# Pairing with an exposed strand: a minibinder for an arginine repressor

An exposed strand offers backbone hydrogen bonds, but water can satisfy those too. A binder must replace that water while fitting the side chains nearby. On the arginine repressor from Schleiferilactobacillus, this means meeting a strand edge, a nonpolar surface and a charged rim with one small fold.

Target sequence: MKREERKAAIRQLVTSTRFERQRDLMAALHDRGIMISQGNLSRDMRELGIRKYKDRNGHAYYAVADHQAPTLPENLRQAVATQVLTAVAVQFTVVLKTEAGSGNLVAAALDDVHRPDIIGTLAGHDTVLVICPDEDAAKAFQQTISDTLATPADTDENAPE

Starting binder: FHVQGVRLYPEYLADMPDENIEALIAMLQRLLEENPDMAPGNRREMEETIEAGFQELEEIANQ

Backbone model:
Amino acid sequence: MKREERKAAIRQLVTSTRFERQRDLMAALHDRGIMISQGNLSRDMRELGIRKYKDRNGHAYYAVADHQAPTLPENLRQAVATQVLTAVAVQFTVVLKTEAGSGNLVAAALDDVHRPDIIGTLAGHDTVLVICPDEDAAKAFQQTISDTLATPADTDENAPE
Amino acid sequence: FHVQGVRLYPEYLADMPDENIEALIAMLQRLLEENPDMAPGNRREMEETIEAGFQELEEIANQ
């Protein structure tokens, strides 16, 4: 099956059915004869702009966003843009390197967001460890931070040299 | 890693696979051992999250 056909199936399933867990989405894909690894599913979902949301009862579900980069609250976006140097996903965590002395500042901005894809944060002097529920959530959060660090105006037009 | 700030949301542990809950518990236990001078509030949040993690794993065994 071609990658674009697989991505179209993923988009259709997420649009028509609410899935609380990625494994439930994988099972639905497998029932349709689409065999995909967890890593490839997570990559496809990120490319489709599919994000994990939380309903009023606290239950997670996946849905398509308007664009691949999620909307960050302005205070978090400002803290990331000014204080975060790098973001690296490691297993189910994201390691943020910050300006010296800014770890708690960045962590405080993250704490105000109350997102289900952030279990919590541990802050040091120049480092914030963001705890996510799984590797896919960590990769998605890392991508969100990386997109914020790249100015939106030149995300697609960044020609080195 | 010298922990200076902790904010953990034990209510979200149900979103984690069991193996990740186990890994988180082990990581927090190690950080408690490595940071004996941790502020009491931070220590309490870590300890509460460890307990919530054990409770989440036990609820699965009771199903």

All structures and binding effects described here are computed, not measured.

The starting binder has a short strand and three helices. Its Q4, G5, R7 and Y9 pair through their backbones with target A123, T121 and I119, while its M16, A23, L24 and M27 cover the surface around target F92, L129 and I131. Mutations are always in the binder, and each variant is compared with the parent sequence, the best design up to that point.

## F to Q at position 1, H to T at position 2

These mutations likely make the binder neither tighter nor looser than the parent sequence. Binder F1 rests against target L122, G124 and T127, whereas Q1 finds no lasting partner. Position 2 only grazes the target with either residue. The terminal ring appears dispensable, but with no gain, neither mutation is kept.

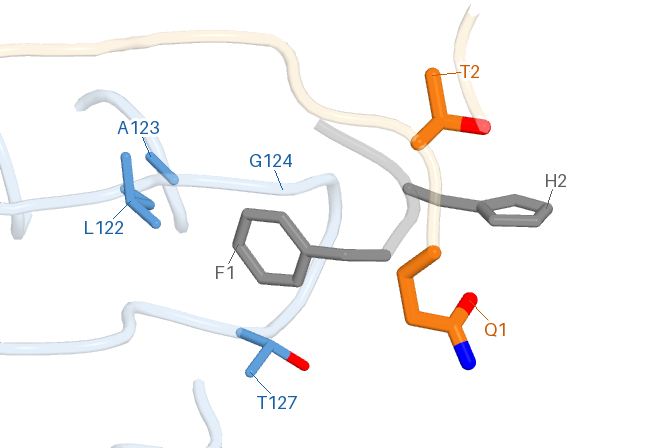
F to Q at position 1 and H to T at position 2, with old side chains gray, new ones orange, and target L122, A123, G124 and T127 blue. Each close-up shows one of several predicted models, with close polar atoms joined by dashes; the description keeps to bonds found in a majority of the models.

## A to L at position 23, L to F at position 28

Carrying L23 and F28, the binder forms an interaction predicted to match that of the parent sequence. Binder L23 meets target F92 as alanine does, and position 28 exchanges a glancing touch on target L122 for packing against I131. The surface seems to accept the extra bulk without rewarding it, and the parent sequence stays.

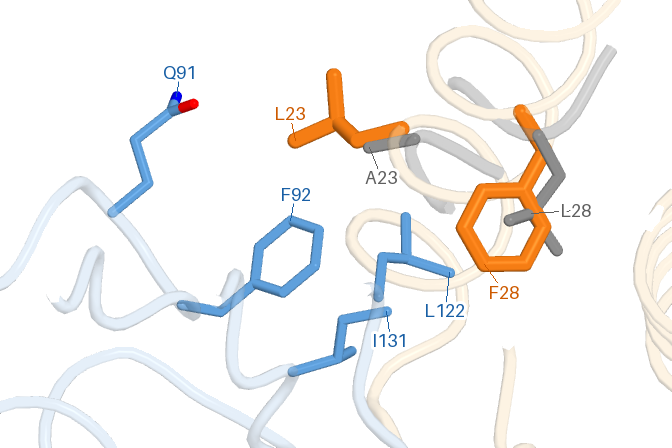
A to L at position 23 and L to F at position 28, near target F92, L122 and I131.

## G to V at position 5, M to Y at position 16

When this pair is modeled, the complex is destabilized. Binder V5 keeps the backbone bond to target A123 and adds contact with N104. Binder Y16 gains a hydrogen bond to the backbone of target C132 but gives up methionine's contact with F92. A rigid ring may suit that surface less well, although the two effects are not separated. Both mutations are dropped.

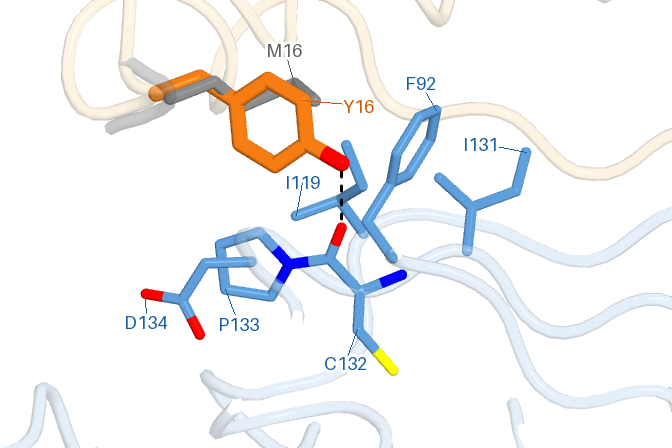
M to Y at position 16 near target F92, I119, C132 and P133, with the old binder laid onto the new pose.

## Q to N at position 4, G to M at position 5

These changes leave the design an equally good binder in the prediction. Both positions still pair with target A123. Binder N4 adds a hydrogen bond to target N104 but leaves H125, and binder M5 lies along target N104, A107 and A108. New contacts need not bring a net benefit, and these are not carried forward.

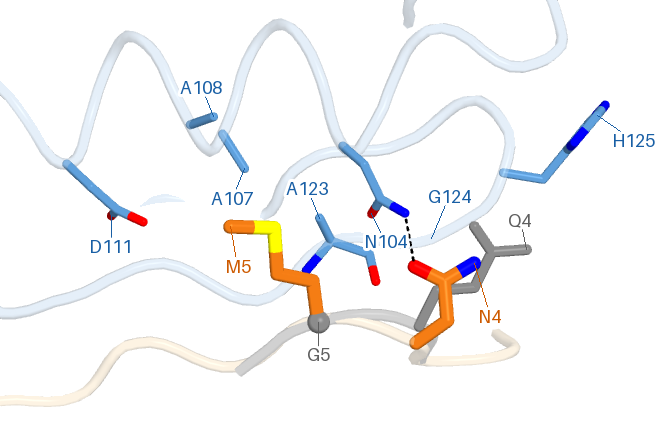
Q to N at position 4 and G to M at position 5 near target N104, A107, A108 and A123, with the old binder overlaid on the new pose.

## Y to H at position 9

Histidine at position 9 likely makes the binder tighter than the parent sequence. Binder Y9 hydrogen bonds to the backbone of target D111 and leans on H114. H9 instead bonds to the D111 side chain, while preserving the backbone pairing with target I119. The shorter ring plausibly puts a donor where the carboxylate can use it. Binder L8 also gains contact with target L122. This variant becomes the parent sequence.

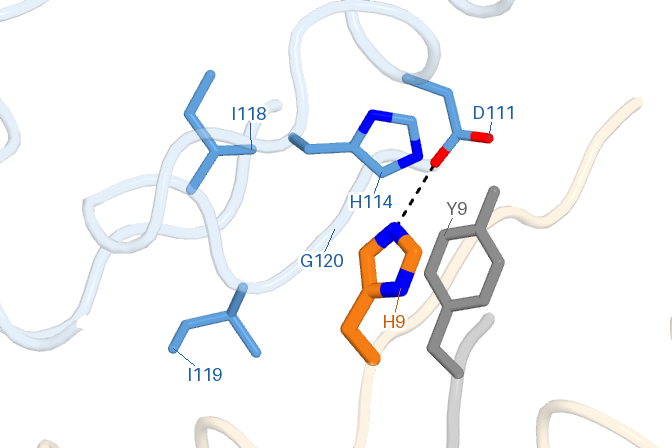
Y to H at position 9, with target D111, H114 and I119.

## A to D at position 14, D to M at position 15

Carrying D14 and M15, the binder is predicted to interact more strongly than the parent sequence. Binder A14 hardly reaches target K52, whereas D14 forms a salt bridge with it and hydrogen bonds with target Q22, Q38 and Y62. Binder M15 settles against target P133, which D15 only brushes. Moving the acid along may place it among better partners, but the methionine could also contribute. Both are carried forward.

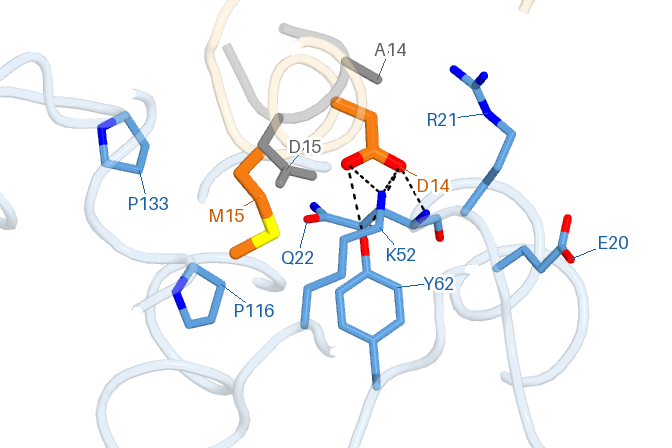
A to D at position 14 and D to M at position 15, with target Q22, K52, Y62 and P133.

## H to F at position 2, E to W at position 59

With F2 and W59 modeled, the stability of the complex is essentially unaffected. Position 2 remains at the fringe. Binder E59 has a salt bridge to target R21, which W59 trades for packing on target R23, M26 and Q38. The two kinds of contact may be of similar worth here, and the parent sequence stands.

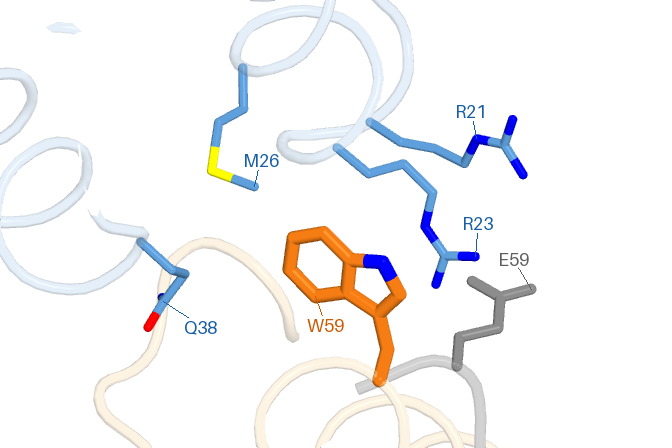
E to W at position 59, with target R21, R23, M26 and Q38.

## D to E at position 14

Glutamate at position 14 is expected to leave an equally good binder. The longer acid retains contact with target Q22 and the hydrogen bond to Y62, and its backbone bonds to target S42 in place of Q38. The salt bridge to target K52 disappears, which suggests that this ion pair is not essential. D14 is retained.

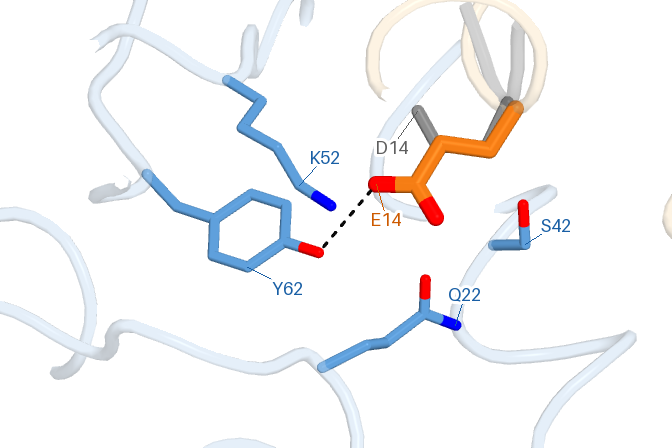
D to E at position 14 near target Q22, S42, K52 and Y62, with the old binder laid onto the new pose.

## F to I at position 1, H to F at position 9

Together these likely make a looser binder, and neither is kept. Binder I1 loses the ring's contacts with target L122 and A123. Binder F9 still pairs with target I119, but its side chain cannot hydrogen bond to D111, and binder R7 loses its hold on target N104, A107 and A108. Since an earlier variant tolerates losing F1, position 9 is the more probable cause.

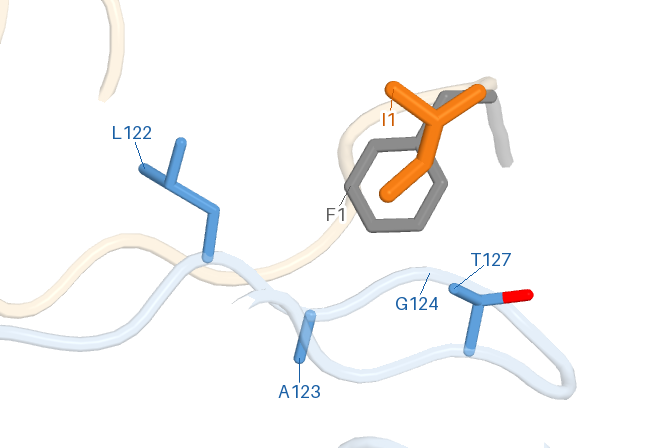
F to I at position 1, with target L122, A123, G124 and T127.

## Y to R at position 12, D to A at position 18

With R12 and A18, the computed interaction is stronger than that of the parent sequence. Binder Y12 lies against target K52 and I119. R12 instead rests on target P116 and hydrogen bonds to the backbones of R115 and I118, whose carbonyls are natural partners for a guanidinium group. Position 18 has no persistent target contact either way, so arginine is the likelier contributor, though an indirect effect of alanine is possible. Both enter the parent sequence.

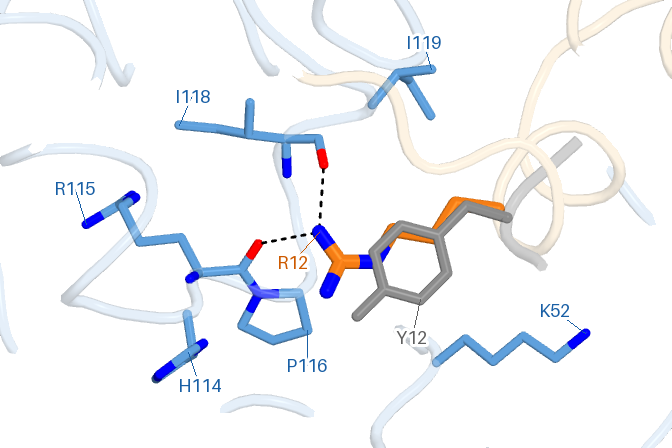
Y to R at position 12, with target K52, R115, P116, I118 and I119.

## L to V at position 8, Q to M at position 63

Modeling V8 and M63 destabilizes the complex. Binder L8 sits on target G120 and L122, while the shorter valine scarcely reaches the strand, and neighboring H9 loses its packing on target I119. Binder M63 spreads beyond target Q38 to Q22, R23 and M26. The loss at the strand plausibly outweighs the added contact at the terminus, and the variant is set aside.

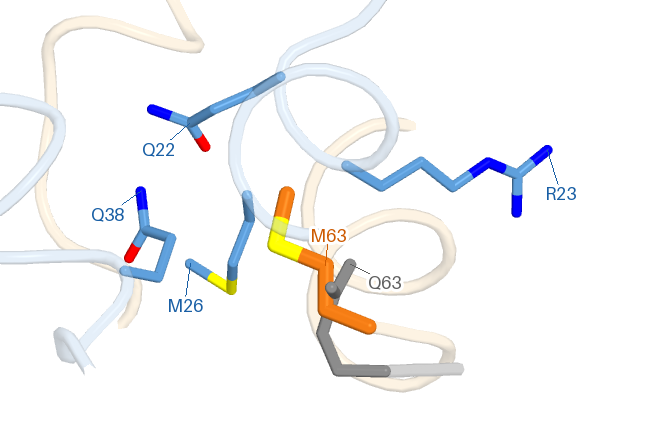
Q to M at position 63 near target Q22, R23, M26 and Q38, with the old binder overlaid on the new pose.

## Q to E at position 4

This mutation leaves a binder predicted to be just as good. Like glutamine, E4 pairs with the backbone of target A123 and touches G124 and H125. The hydrogen bonding comes from the main chain, which may explain the indifference to charge. The parent sequence keeps Q4.

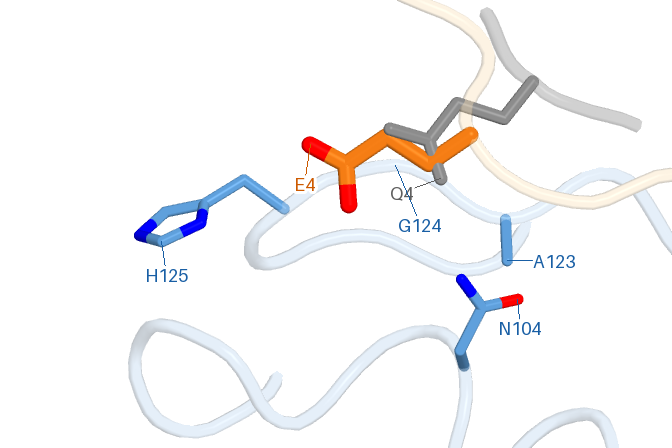
Q to E at position 4, with target N104, A123, G124 and H125.

## G to R at position 5

Arginine at position 5 likely makes the binder neither tighter nor looser. It preserves the backbone bond to target A123 and adds packing on A108 and a salt bridge to D111. Meanwhile, binder Q4 replaces R7 as the partner of target N104, and some packing on target G124 and H125 is lost. Gains and losses may cancel, and G5 stays.

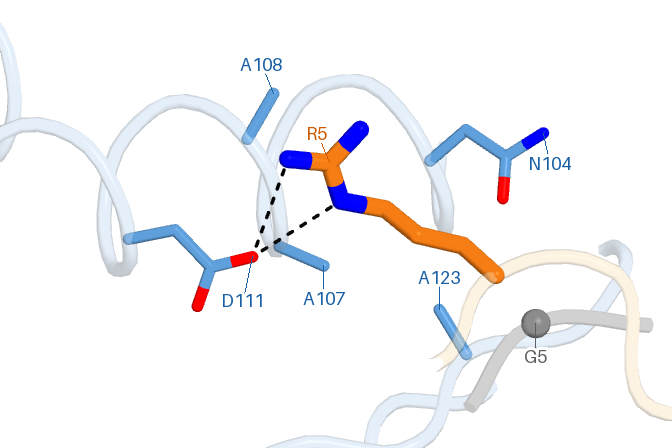
G to R at position 5, with target N104, A108, D111 and A123.

## L to F at position 28, M to Q at position 46

Carrying F28 and Q46, the binder has a far weaker predicted interaction than the parent sequence, and both are discarded. Binder L28 and M46 both lie against target L122. The variant cannot be placed reliably, so there are no new contacts to explain the result. F28 is tolerated in an earlier background, which casts suspicion on putting polar Q46 in a nonpolar cluster, or on the combination.

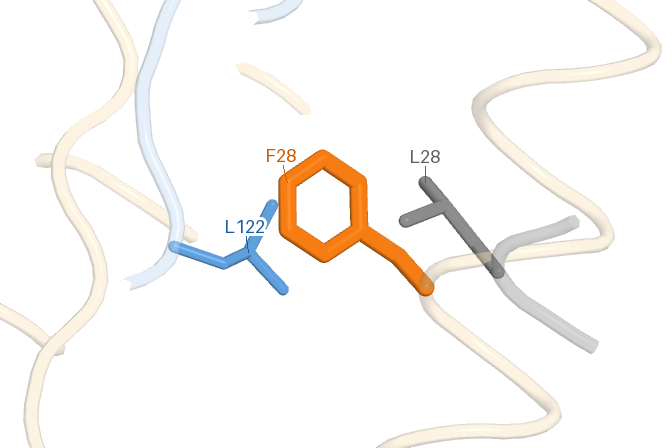
L to F at position 28, with target L122.

## L to F at position 8

When phenylalanine is modeled here, the complex is about as stable as before. F8 keeps leucine's contacts with target G120 and L122 and extends to I119 and I131, while binder H9 stops packing on target I119. Alongside the valine variant, this suggests that the position needs sufficient reach but gains little from further bulk. L8 remains.

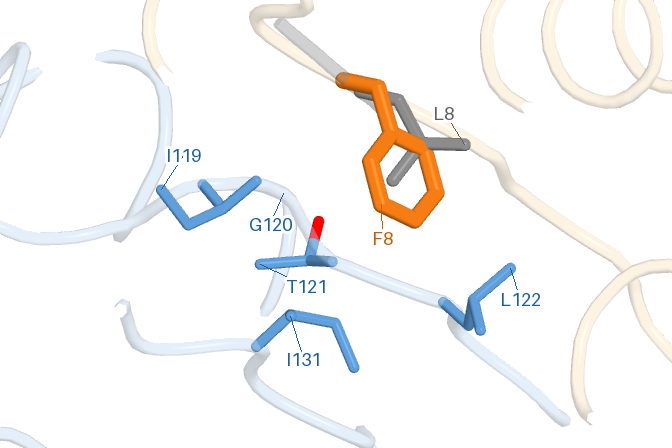
L to F at position 8, with target I119, G120, L122 and I131.

## H to F at position 9, M to E at position 16

These mutations leave a far weaker binder in the prediction. Binder F9 again lacks the bond to target D111, and binder R7 again lets go of target N104, A107 and A108. Binder E16 makes a backbone bond to target P133 but abandons methionine's packing. The pose shifts, bringing binder M15 onto target F92 and I119. A charge at this nonpolar patch probably compounds the loss at position 9. Neither change is kept.

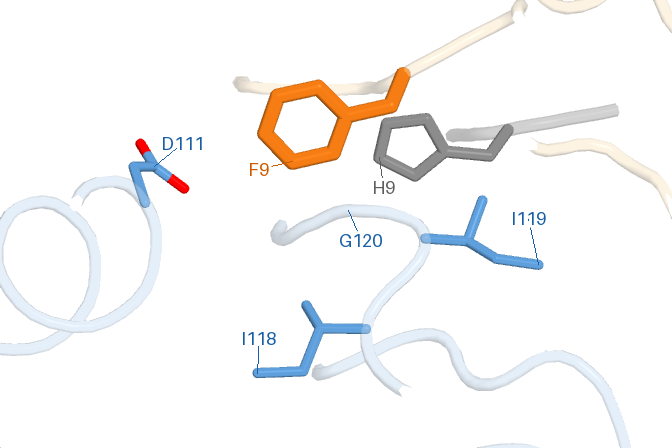
H to F at position 9, with target D111, I118, I119 and G120.

## M to A at position 16, P to E at position 17

This pair likely makes the binder looser than the parent sequence, which stays. Binder A16 reaches target P133 but not F92 or I119, although binder R12 and L13 now touch the latter. Position 17 only skims target P133 with either residue. Lost methionine packing is the simplest explanation, but removing proline could also make the loop more flexible.

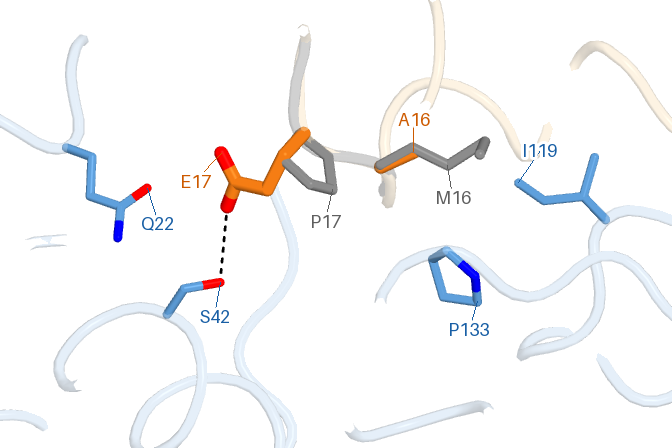
M to A at position 16 and P to E at position 17 near target I119 and P133, with the old binder laid onto the new pose.

## Q to E at position 4, P to S at position 17

With E4 and S17, the interaction is expected to match that of the parent sequence, and neither is adopted. Binder E4 keeps glutamine's contacts, while S17 has no regular partner. Binder D14, M46 and I60 lose some contact at no apparent cost. Proline thus looks replaceable, which points toward position 16 in the preceding variant.

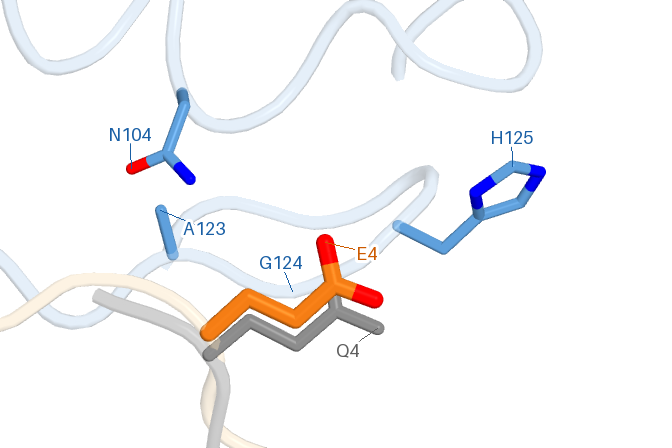
Q to E at position 4, beside target N104, A123, G124 and H125.

## The resulting design

The best design carries Y to H at position 9, Y to R at position 12, A to D at position 14, D to M at position 15 and D to A at position 18. It is predicted to bind far better than the start, and its interface is modeled with confidence.

Final sequence: FHVQGVRLHPERLDMMPAENIEALIAMLQRLLEENPDMAPGNRREMEETIEAGFQELEEIANQ

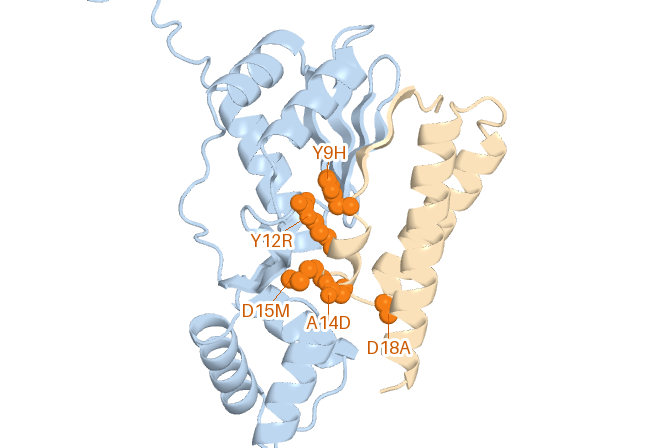
The whole final complex, with the target pale blue, the binder pale orange and side chains that differ from the start as orange spheres.

## What this target wants from a binder

The predictions favor a binder whose positions 4 to 9 pair with the backbone of target I119, T121 and A123. Binder positions 4 and 5 accept varied side chains, while position 8 appears to need the nonpolar reach of leucine or phenylalanine.

Around that strand, they favor well-placed polar groups: histidine at position 9 for target D111, arginine at position 12 for the backbone of target R115 and I118, and either acid at position 14 near target Q22 and Y62. The support for positions 12 and 14 comes from paired mutations and is less direct.

On the nonpolar surface, they favor binder M16 against target F92, I119 and P133, and binder L28 and M46 against target L122. Extra contacts near the binder's C terminus show no clear benefit. The changes to avoid, each inferred from a paired variant, are valine at position 8, phenylalanine at position 9, tyrosine, alanine or glutamate at position 16, and glutamine at position 46 alongside phenylalanine at position 28.